The site on this Reductase C-terminal domain-containing protein, from an Acidobacteriota bacterium, poses a mixed chemical problem. Its strands and loops present aromatic and aliphatic side chains beside polar backbone groups, so a binder must cover a greasy surface while replacing the hydrogen bonds that the backbone makes with water.

Target sequence: MSATAELAAAAGLAVDEGIIVDEYCRTSDRAIFAAGDVVRFPCPHGPVRLENWRHAQDQGAVAGRNAAGASEAYRTIPSFWSEQYDLYIQGVGWPVEGTRGISRPMPGNAALTFNVSDGRIMGALGINAQRDLAAVRRLIERRVPIDPAALADPAQPLAAMLKR

Starting minibinder, 83 residues: DDDDDRDLVISRVNLVLDDGTTLTIEVDPDDDDVQVHELENYEVAVPTIRRGDTLRLPFTIEDKRTGETKRPIFDIDLRALRR

The predicted pose of the binder on its target:
């Protein structure tokens, strides 16, 4: 941990148990971006190191886009998972009270339900539906307008909704 | 018959928040009360898990430094699992 932070400090970057970045993955040197488990991401009470593989991958994509001239604040789609016996229960997005629930017919011991508000997917929860939930995560990230009837129709692939 | 009455028991819950923080919560499946966990800078209330046609998980997540509270509700349709 400290070796990489020491190198960054020697180069003049702000560090505190990791390289300090803002919500755009920008270091204290406005021309330098950092991402991954070496960075300390800001939160209301101070930067927090980000430690999971998924987060590091998403943060790297934001840093790359910002280095190419975009200006994006890093925000990850919240998620949930739990394993029980042979069931993998997984949620993506932040479903809130008052959203419309839509169930999508699934084969076997799988299940998938969406929470929709204002024509967008706010969240989804599934059992043994990892591939579909990966597509749902992208639909949420891109704020894709969705016809609720299409979500309930298994003949309409979720991934196809990304090609608009 | 006893297999038909087996509860869907959640013993570990992993939450990834919008800042990338991962909270892993060990749930006591035999506890009928709401379980409260203090994890890093957060307090998380895990609901009593009830068996039925739908499993409803209304989590309460409080950021102890700001007092900001989020209440995601996860509803799982269990009817597909009973076939």
């Amino acid at each position: 941990m400290s070796a990489t932070a020491e190198l960054a400090a020697a180069a003049g970057l702000a560090v505190d148990e990791g390289i300090i970045v803002d919500e755009y993955c920008r270091t204290s040197d406005r021309a330098i971006f950092a991402a991954g488990d070496v960075v300390r991401f800001p939160c209301p009470h101070g930067p927090v190191r980000l430690e999971n593989w998924r987060h590091a991958q998403d943060q790297g994509a934001v840093a790359g886009r910002n280095a190419a001239g975009a200006s994006e604040a890093y925000r990850t789609i919240p998620s949930f998972w739990s394993e029980q016996y042979d069931l993998y229960i997984q949620g993506v997005g932040w479903p809130v009270e008052g959203t419309r629930g839509i169930s999508r017919p699934m084969p076997g011991n799988a299940a998938l339900t969406f929470n929709v508000s204002d024509g967008r997917i706010m969240g989804a929860l599934g059992i043994n539906a990892q591939r579909d939930l990966a597509a749902v995560r992208r639909l949420i990230e891109r704020r894709v307008p969705i016809d609720p009837a299409a979500l309930a129709d298994p003949a309409q692939p979720l991934a196809a909704m990304l090609k608009r | 018959d006893d297999d038909d009455d087996r509860d869907l028991v959640i013993s570990r819950v992993n939450l990834v928040l919008d800042d990338g923080t991962t909270l892993t919560i060990e749930v006591d499946p035999d506890d009928d009360d709401v379980q409260v966990h203090e994890l890093e800078n957060y307090e998380v209330a895990v609901p009593t898990i009830r068996r039925g046609d739908t499993l409803r998980l209304p989590f309460t997540i409080e950021d102890k430094r700001t007092g900001e509270t989020k209440r995601p509700i996860f509803d799982i349709d269990l009817r597909a699992l009973r076939r």

None of these binders has been made or assayed, and all structures and binding effects are predictions. Each mutant is compared with the parent sequence, the best design up to that point. Residues belong to the binder unless identified as the target's.

The combination p.Ile10Phe, p.Val16Phe, p.Lys70Tyr and p.Leu81Ala is expected to hurt binding greatly. In the parent sequence, Ile10, Val16 and Lys70 rest against target Ile89, Trp81 and Trp94, respectively, and Leu81 meets target Asn109 and Ile127. The mutant cannot be placed reliably. Three new rings may crowd the interface, while alanine may leave target Ile127 uncovered.

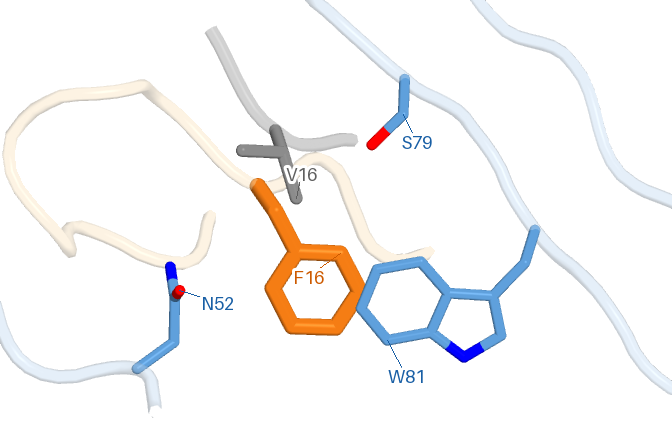
Substitution p.Val16Phe on the parent pose near target Asn52, Ser79 and Trp81, with the old side chain gray, the new one orange and target residues blue. Dashes in these pictures mark polar contacts in a single prediction; the text follows the consensus of the predictions, so the two can differ.

From p.Leu8Asp, p.Phe59Leu and p.Ala80Met, heavy harm is expected. Loop residue Leu8 lies against target Gln84 and Ile89, Phe59 meets target Phe80, and Ala80 grazes target Ala110. No dependable complex emerges, perhaps because a carboxylate is costly to bury beside isoleucine and an aromatic pairing is removed.

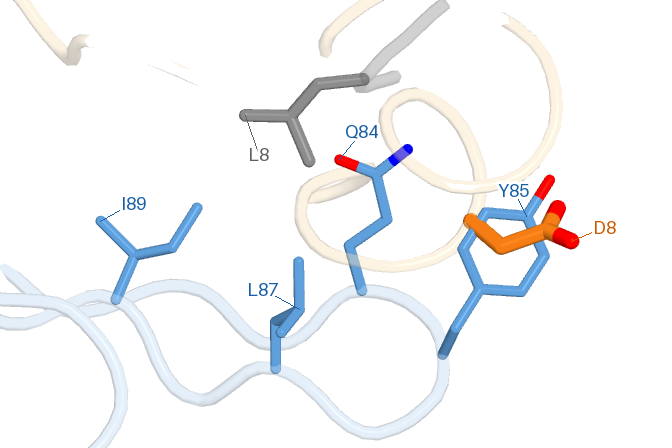
Substitution p.Leu8Asp on the parent pose near target Gln84, Tyr85, Leu87 and Ile89.

Together, p.Leu15Ile, p.Lys70Asp, p.Phe74Tyr and p.Asp75Asn are expected to hurt severely. Strand residue Phe74 sits among target Phe80, Pro95 and Leu125, where an added hydroxyl might lack a partner. The packing of Leu15 on target Phe80 and of Lys70 on target Trp94 may also suffer, although the new geometry is uncertain.

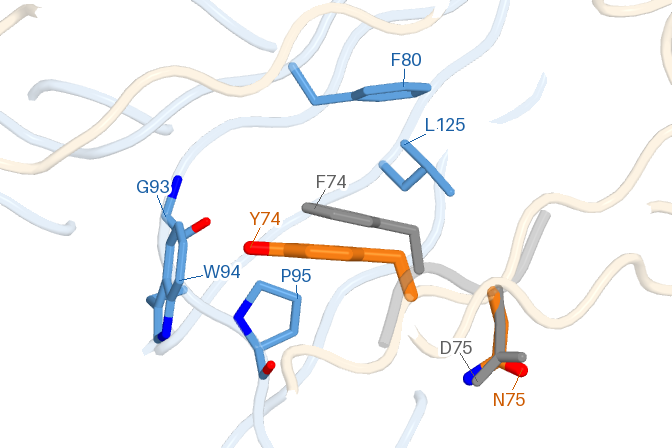
Substitutions p.Phe74Tyr and p.Asp75Asn on the parent pose near target Phe80, Pro95 and Leu125.

A mutant carrying p.Val9Ala, p.Leu57Met and p.Asp77Glu is expected to hurt binding. Ala9 gains a backbone hydrogen bond to target Gln84, and Met57 retains contact with target Phe80. Glu77 loses the aspartate's faint contacts with target Ser103, Ala111 and Thr113. These small differences do not clearly explain the decline.

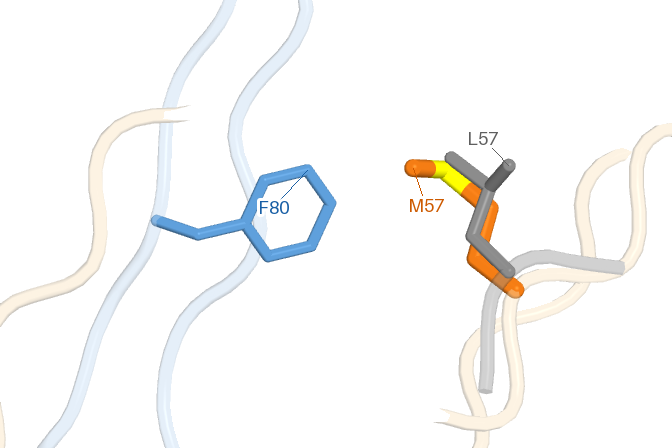
Substitution p.Leu57Met beside target Phe80.

With p.Pro72Leu, p.Ala80Val and p.Leu81Met, the expected harm is large. All three lie in loops, with Pro72 against target Trp94 and the others near target Asn109, Ala110 and Ile127. The binding mode becomes unclear. Because proline restricts the backbone, its removal may loosen the approach to the following strand.

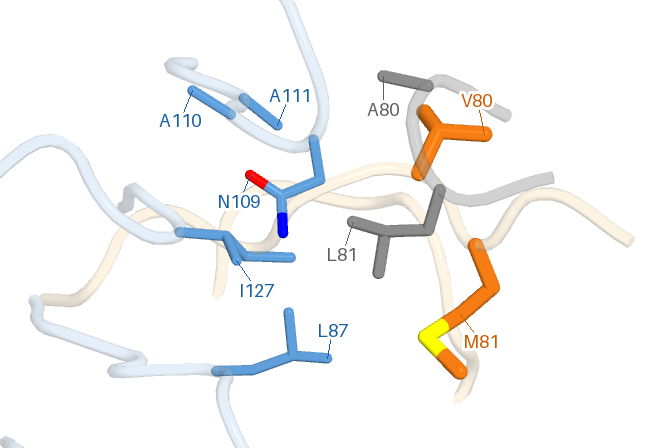
Substitutions p.Leu81Met and p.Ala80Val on the parent pose near target Asn109, Ala110 and Ile127.

Introducing p.Val13Gly, p.Asn14Tyr, p.Asp18Met and p.Pro72Trp is expected to hurt greatly. In and just beyond the first strand, Val13 covers target Phe80, while Asn14 and Asp18 hydrogen-bond to the backbone of target Trp81 and Thr76. The mutant has no trustworthy placement. Glycine removes a packing side chain and adds flexibility, which could undermine this pairing.

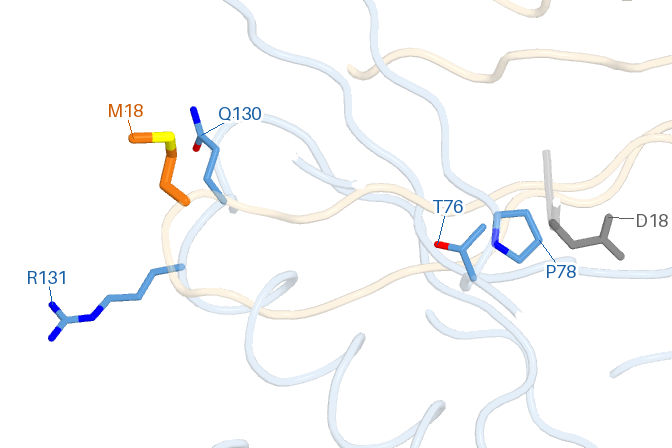
Substitution p.Asp18Met on the parent pose near target Thr76 and Pro78.

The set p.Val9Ser, p.Asp18Thr, p.Asp19Glu and p.Asp75Asn is expected to hurt badly. Of the original residues, only Asp18 is firmly engaged, at target Thr76 and Pro78. Branched threonine might alter that loop, but no reliable complex is obtained and the contacts offer little explanation.

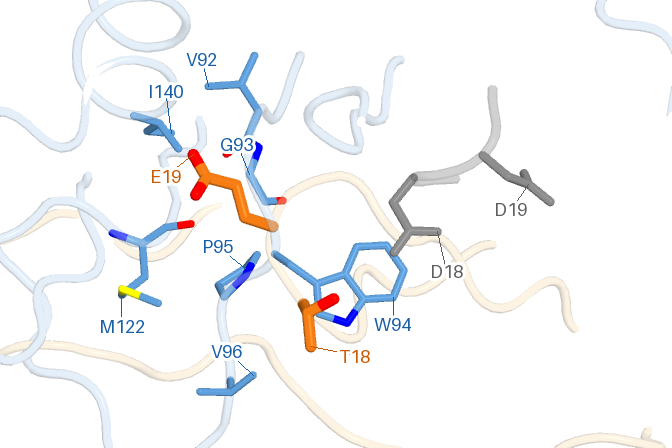
Substitutions p.Asp18Thr and p.Asp19Glu on the parent pose, with target Val92, Trp94 and Pro95.

Substitutions p.Val16Leu, p.Asp18Glu and p.Ile73Ser are expected to hurt. The original residues form backbone hydrogen bonds with target Ser79, Thr76 and Pro95, respectively, and whether these survive is unresolved. Serine favors strands less than isoleucine does and may also give up the packing against target Glu97.

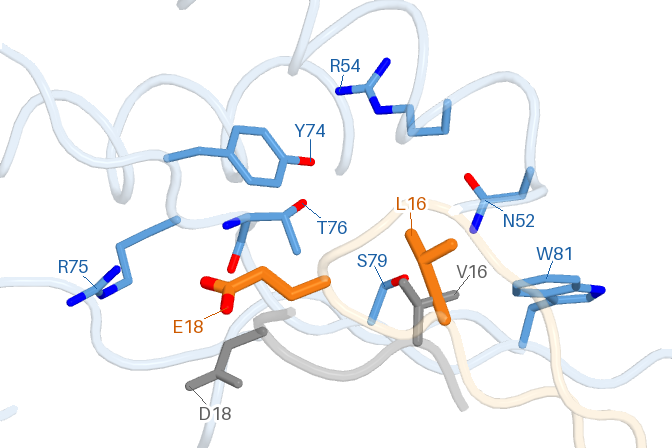
Substitutions p.Asp18Glu and p.Val16Leu on the parent pose near target Thr76, Ser79 and Trp81.

Combining p.Asp7Val, p.Arg65Asp and p.Pro72Val is expected to hurt substantially. Neither Asp7 nor Arg65 has a lasting target contact, whereas Pro72 leans on target Trp94. Loss of proline is again a plausible cause of the uncertain placement, although the altered charges may contribute.

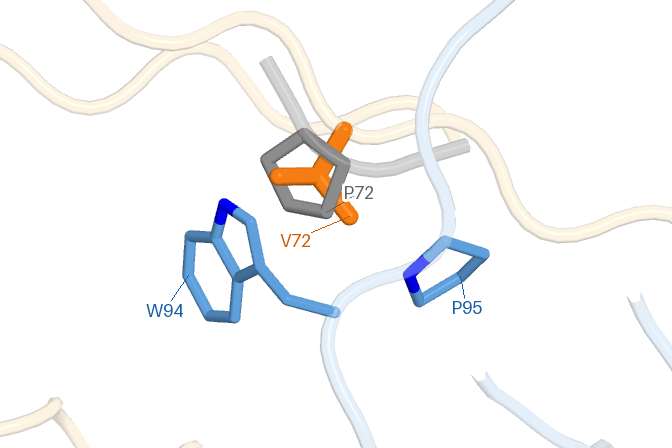
Substitution p.Pro72Val on the parent pose beside target Trp94 and Pro95.

When p.Asn14Lys, p.Thr22Tyr and p.Phe74Leu come together, they are expected to hurt severely. Asn14 both packs against target Trp81 and bonds to its backbone, while Thr22 only brushes that residue. The new contacts cannot be assigned. Lysine lacks the compact amide of asparagine, and leucine may underfill the space between target Phe80, Pro95 and Leu125.

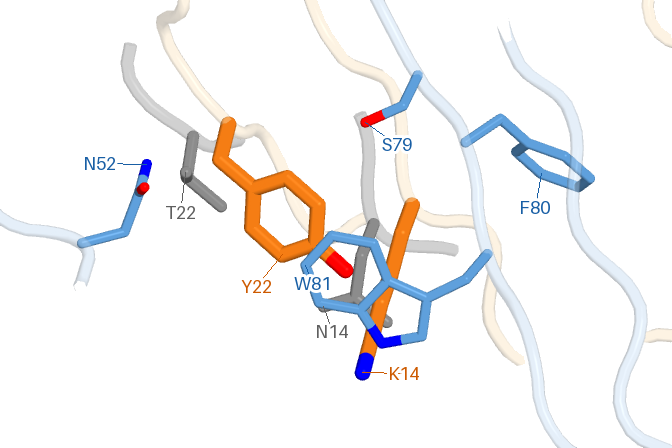
Substitutions p.Asn14Lys and p.Thr22Tyr on the parent pose near target Ser79, Phe80 and Trp81.

The trio p.Arg6Tyr, p.Phe74Met and p.Asp77Ile is expected to hurt greatly. Arg6 normally lies on target Tyr85, and Asp77 skims target Ser103, Ala111 and Thr113. No convincing arrangement results, possibly because flexible methionine replaces the flat ring of Phe74 poorly.

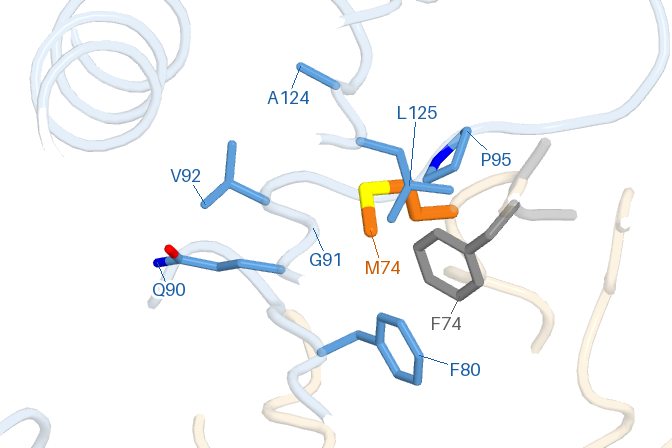
Substitution p.Phe74Met on the parent pose among target Phe80, Pro95, Ala124 and Leu125.

Together, p.Val13Ile, p.Asp18Glu and p.Ile49Gln are expected to help greatly. Ile13 still meets target Phe80, and its extra carbon may improve the fit. Glu18 keeps the backbone bond to target Thr76 and the contact with target Pro78, while position 49 stays clear of the interface. Elsewhere, Ile10, Pro72 and Phe74 gain contacts with target Ser82, Pro95 and Trp94, respectively, as Ile73 releases target Glu97 and Ile76 releases target Ile127. No single substitution can be credited, and Glu18 has already appeared in an unfavorable mutant. All three are carried forward in the new parent sequence.

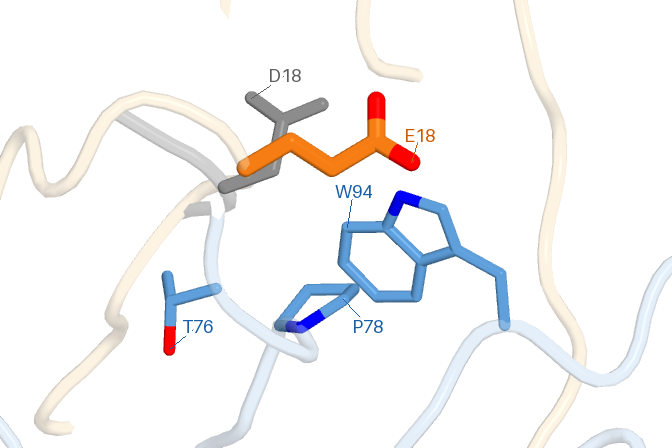
Substitution p.Asp18Glu with target Thr76, Pro78 and Trp94.

On this background, p.Ser11Pro, p.Ile73Phe and p.Phe74Met are expected to hurt severely. Phe74 reaches target Phe80, Gly91, Val92, Trp94, Pro95, Ala124 and Leu125, but Met74 retains only the first of these. Phe73 touches target Glu97 and lacks the backbone bond to target Pro95, and Pro11 loses a light contact with target Gln84. Ile10, Leu17 and Ile76 also lose packing, which suggests a wider loosening.

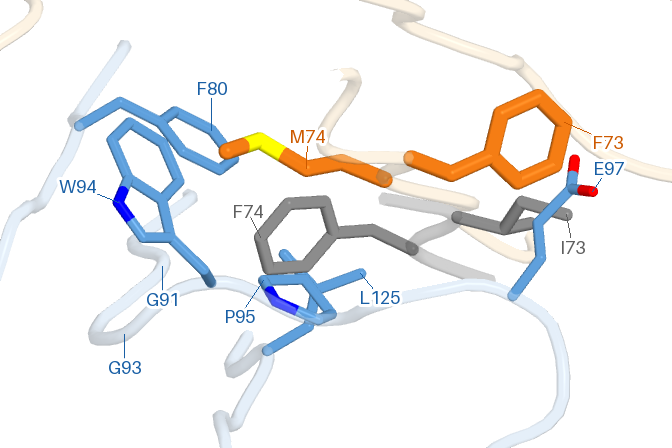
Substitutions p.Phe74Met and p.Ile73Phe near target Phe80, Trp94, Pro95 and Glu97.

For p.Arg12Glu, p.Ile61Lys and p.Leu81Ser, the expected harm is large. Arg12 makes a backbone hydrogen bond to target Ser82, Ile61 covers target Trp94, and Leu81 lies across target Asn109, Ala110, Ala111 and Ile127. The mutant's position is indeterminate, plausibly because two nonpolar contacts are handed to polar side chains.

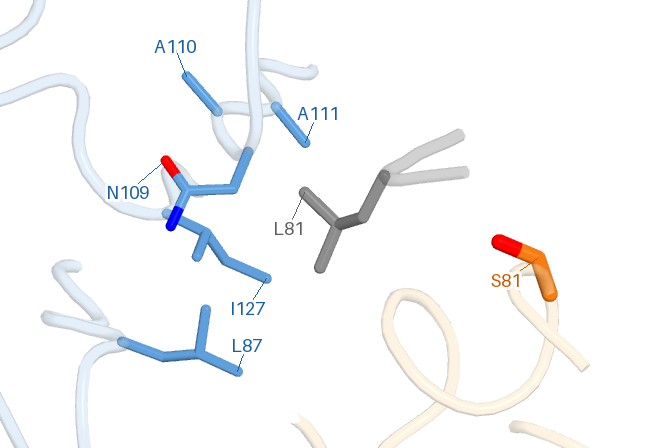
Substitution p.Leu81Ser on the parent pose near target Asn109, Ala110, Ala111 and Ile127.

Introducing p.Leu8Gln, p.Ser11Gly, p.Asn14Gln and p.Leu15Arg is expected to hurt badly. The binder adopts a different pose in which none of the four holds a target contact, so Leu8's packing on target Gln84 and Asn14's bonds to target Trp81 disappear. Leu15 lightly touches target Phe80 and Trp94, and a charge there may disrupt the first strand's seating.

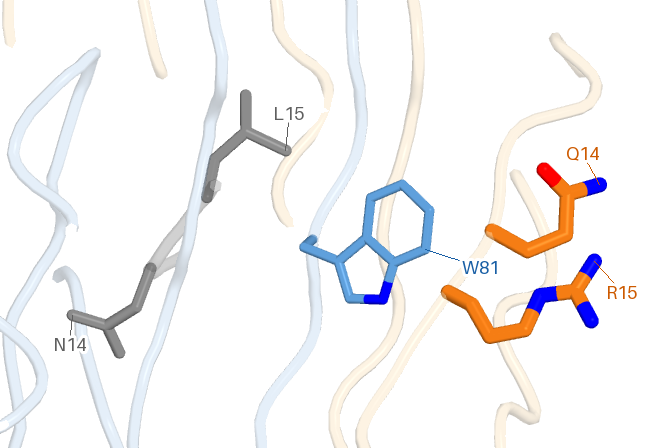
Substitutions p.Asn14Gln and p.Leu15Arg with target Trp81, the parent binder overlaid on the mutant pose.

The combination p.Leu15Ile, p.Leu17Val and p.Leu81His is expected to hurt substantially. As the binder shifts, Ile15 disengages, position 17 trades target Trp94 for a glancing contact with target Gln84, and His81 leaves the patch around target Ile127 to graze target Pro44. Ile13 and Leu57 both lose target Phe80, and Asn14 loses a bond to target Trp81. Leucine's shape and nonpolar reach may matter at these positions.

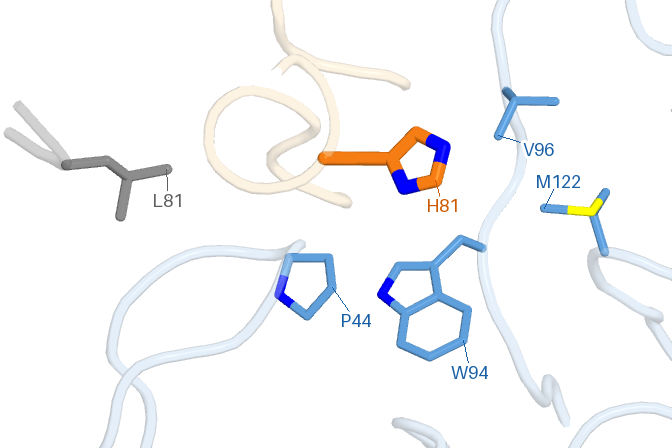
Substitution p.Leu81His with target Pro44, Trp94, Val96 and Met122, the parent binder overlaid on the mutant pose.

Taken as a set, p.Val16His, p.Pro72Glu and p.Phe74Leu are expected to hurt greatly. Val16 lies against target His55 and Trp81, Pro72 against target Trp94 and Pro95, and Phe74 in the pocket between target Phe80 and Leu125. The mutant's arrangement is unresolved. Polar replacements may suit the first two sites poorly, and leucine may again fail to fill the third.

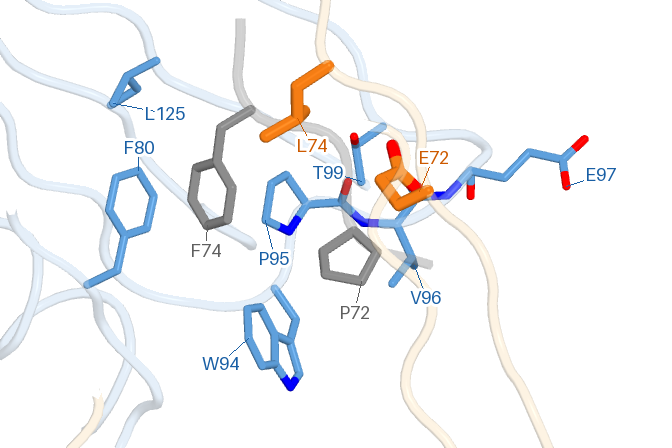
Substitutions p.Phe74Leu and p.Pro72Glu on the parent pose near target Phe80, Trp94, Pro95 and Leu125.

Substitutions p.Val16Met, p.Leu57Ile, p.Ile73Val and p.Ala80Leu are expected to help. Met16 keeps the backbone bond to target Ser79 and the contact with target His55, while exchanging target Trp81 for target Thr76. Ile57 still meets target Phe80, and Val73 preserves the bond to target Pro95. Leu80 reaches target Ala111, where alanine has no stable contact. The longer side chains may extend nonpolar coverage, although their effects are not separated. All four are retained.

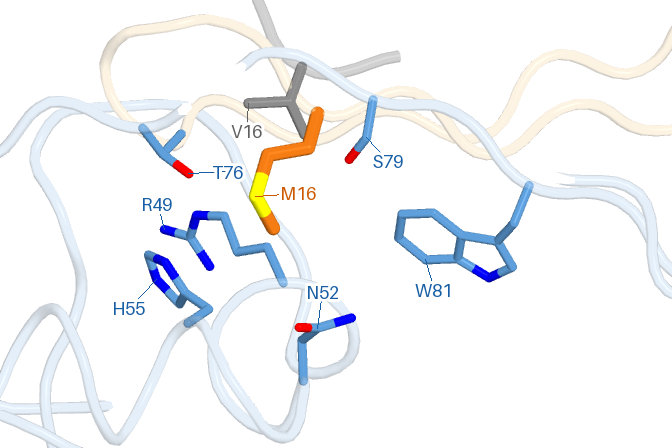
Substitution p.Val16Met near target His55, Thr76, Ser79 and Trp81.

This mutant is the best design overall. Its interface is modelled with confidence, and its seven substitutions together are expected to help greatly relative to the start.

Final sequence: DDDDDRDLVISRINLMLEDGTTLTIEVDPDDDDVQVHELENYEVAVPTQRRGDTLRIPFTIEDKRTGETKRPVFDIDLRLLRR

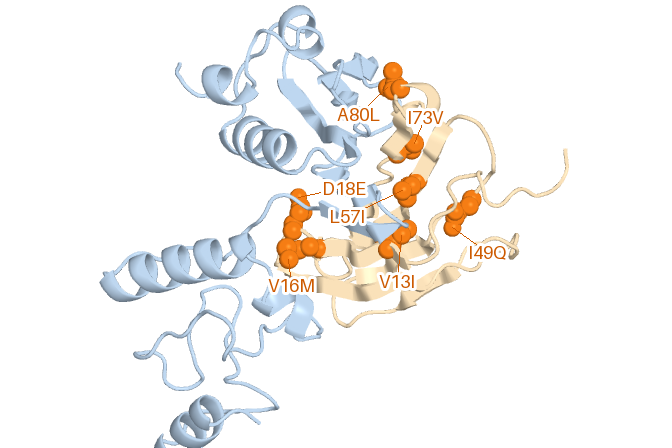
The final complex, with the target pale blue, the binder pale orange and side chains that differ from the start as orange spheres.

The predictions favor a binder whose backbone pairs with target Trp81, Ser79 and Thr76 through Asn14, Met16 and Glu18, and with target Pro95 through a branched aliphatic residue at position 73. They favor nonpolar cover over target Phe80 from Ile13, Ile57 and Phe59, and over target Trp94 from Leu17, Ile61 and the rigid Pro72. Phenylalanine at 74 fills the pocket beside target Leu125, while Leu8 covers target Ile89, and Ile76, Leu80 and Leu81 cover the patch around target Ala111. Every mutant replacing Asn14, Pro72, Phe74 or Leu81 is expected to hurt greatly, although none of these changes is tested alone. The predictions therefore favor keeping those four residues and avoiding charged, polar or much smaller side chains at the nonpolar contacts.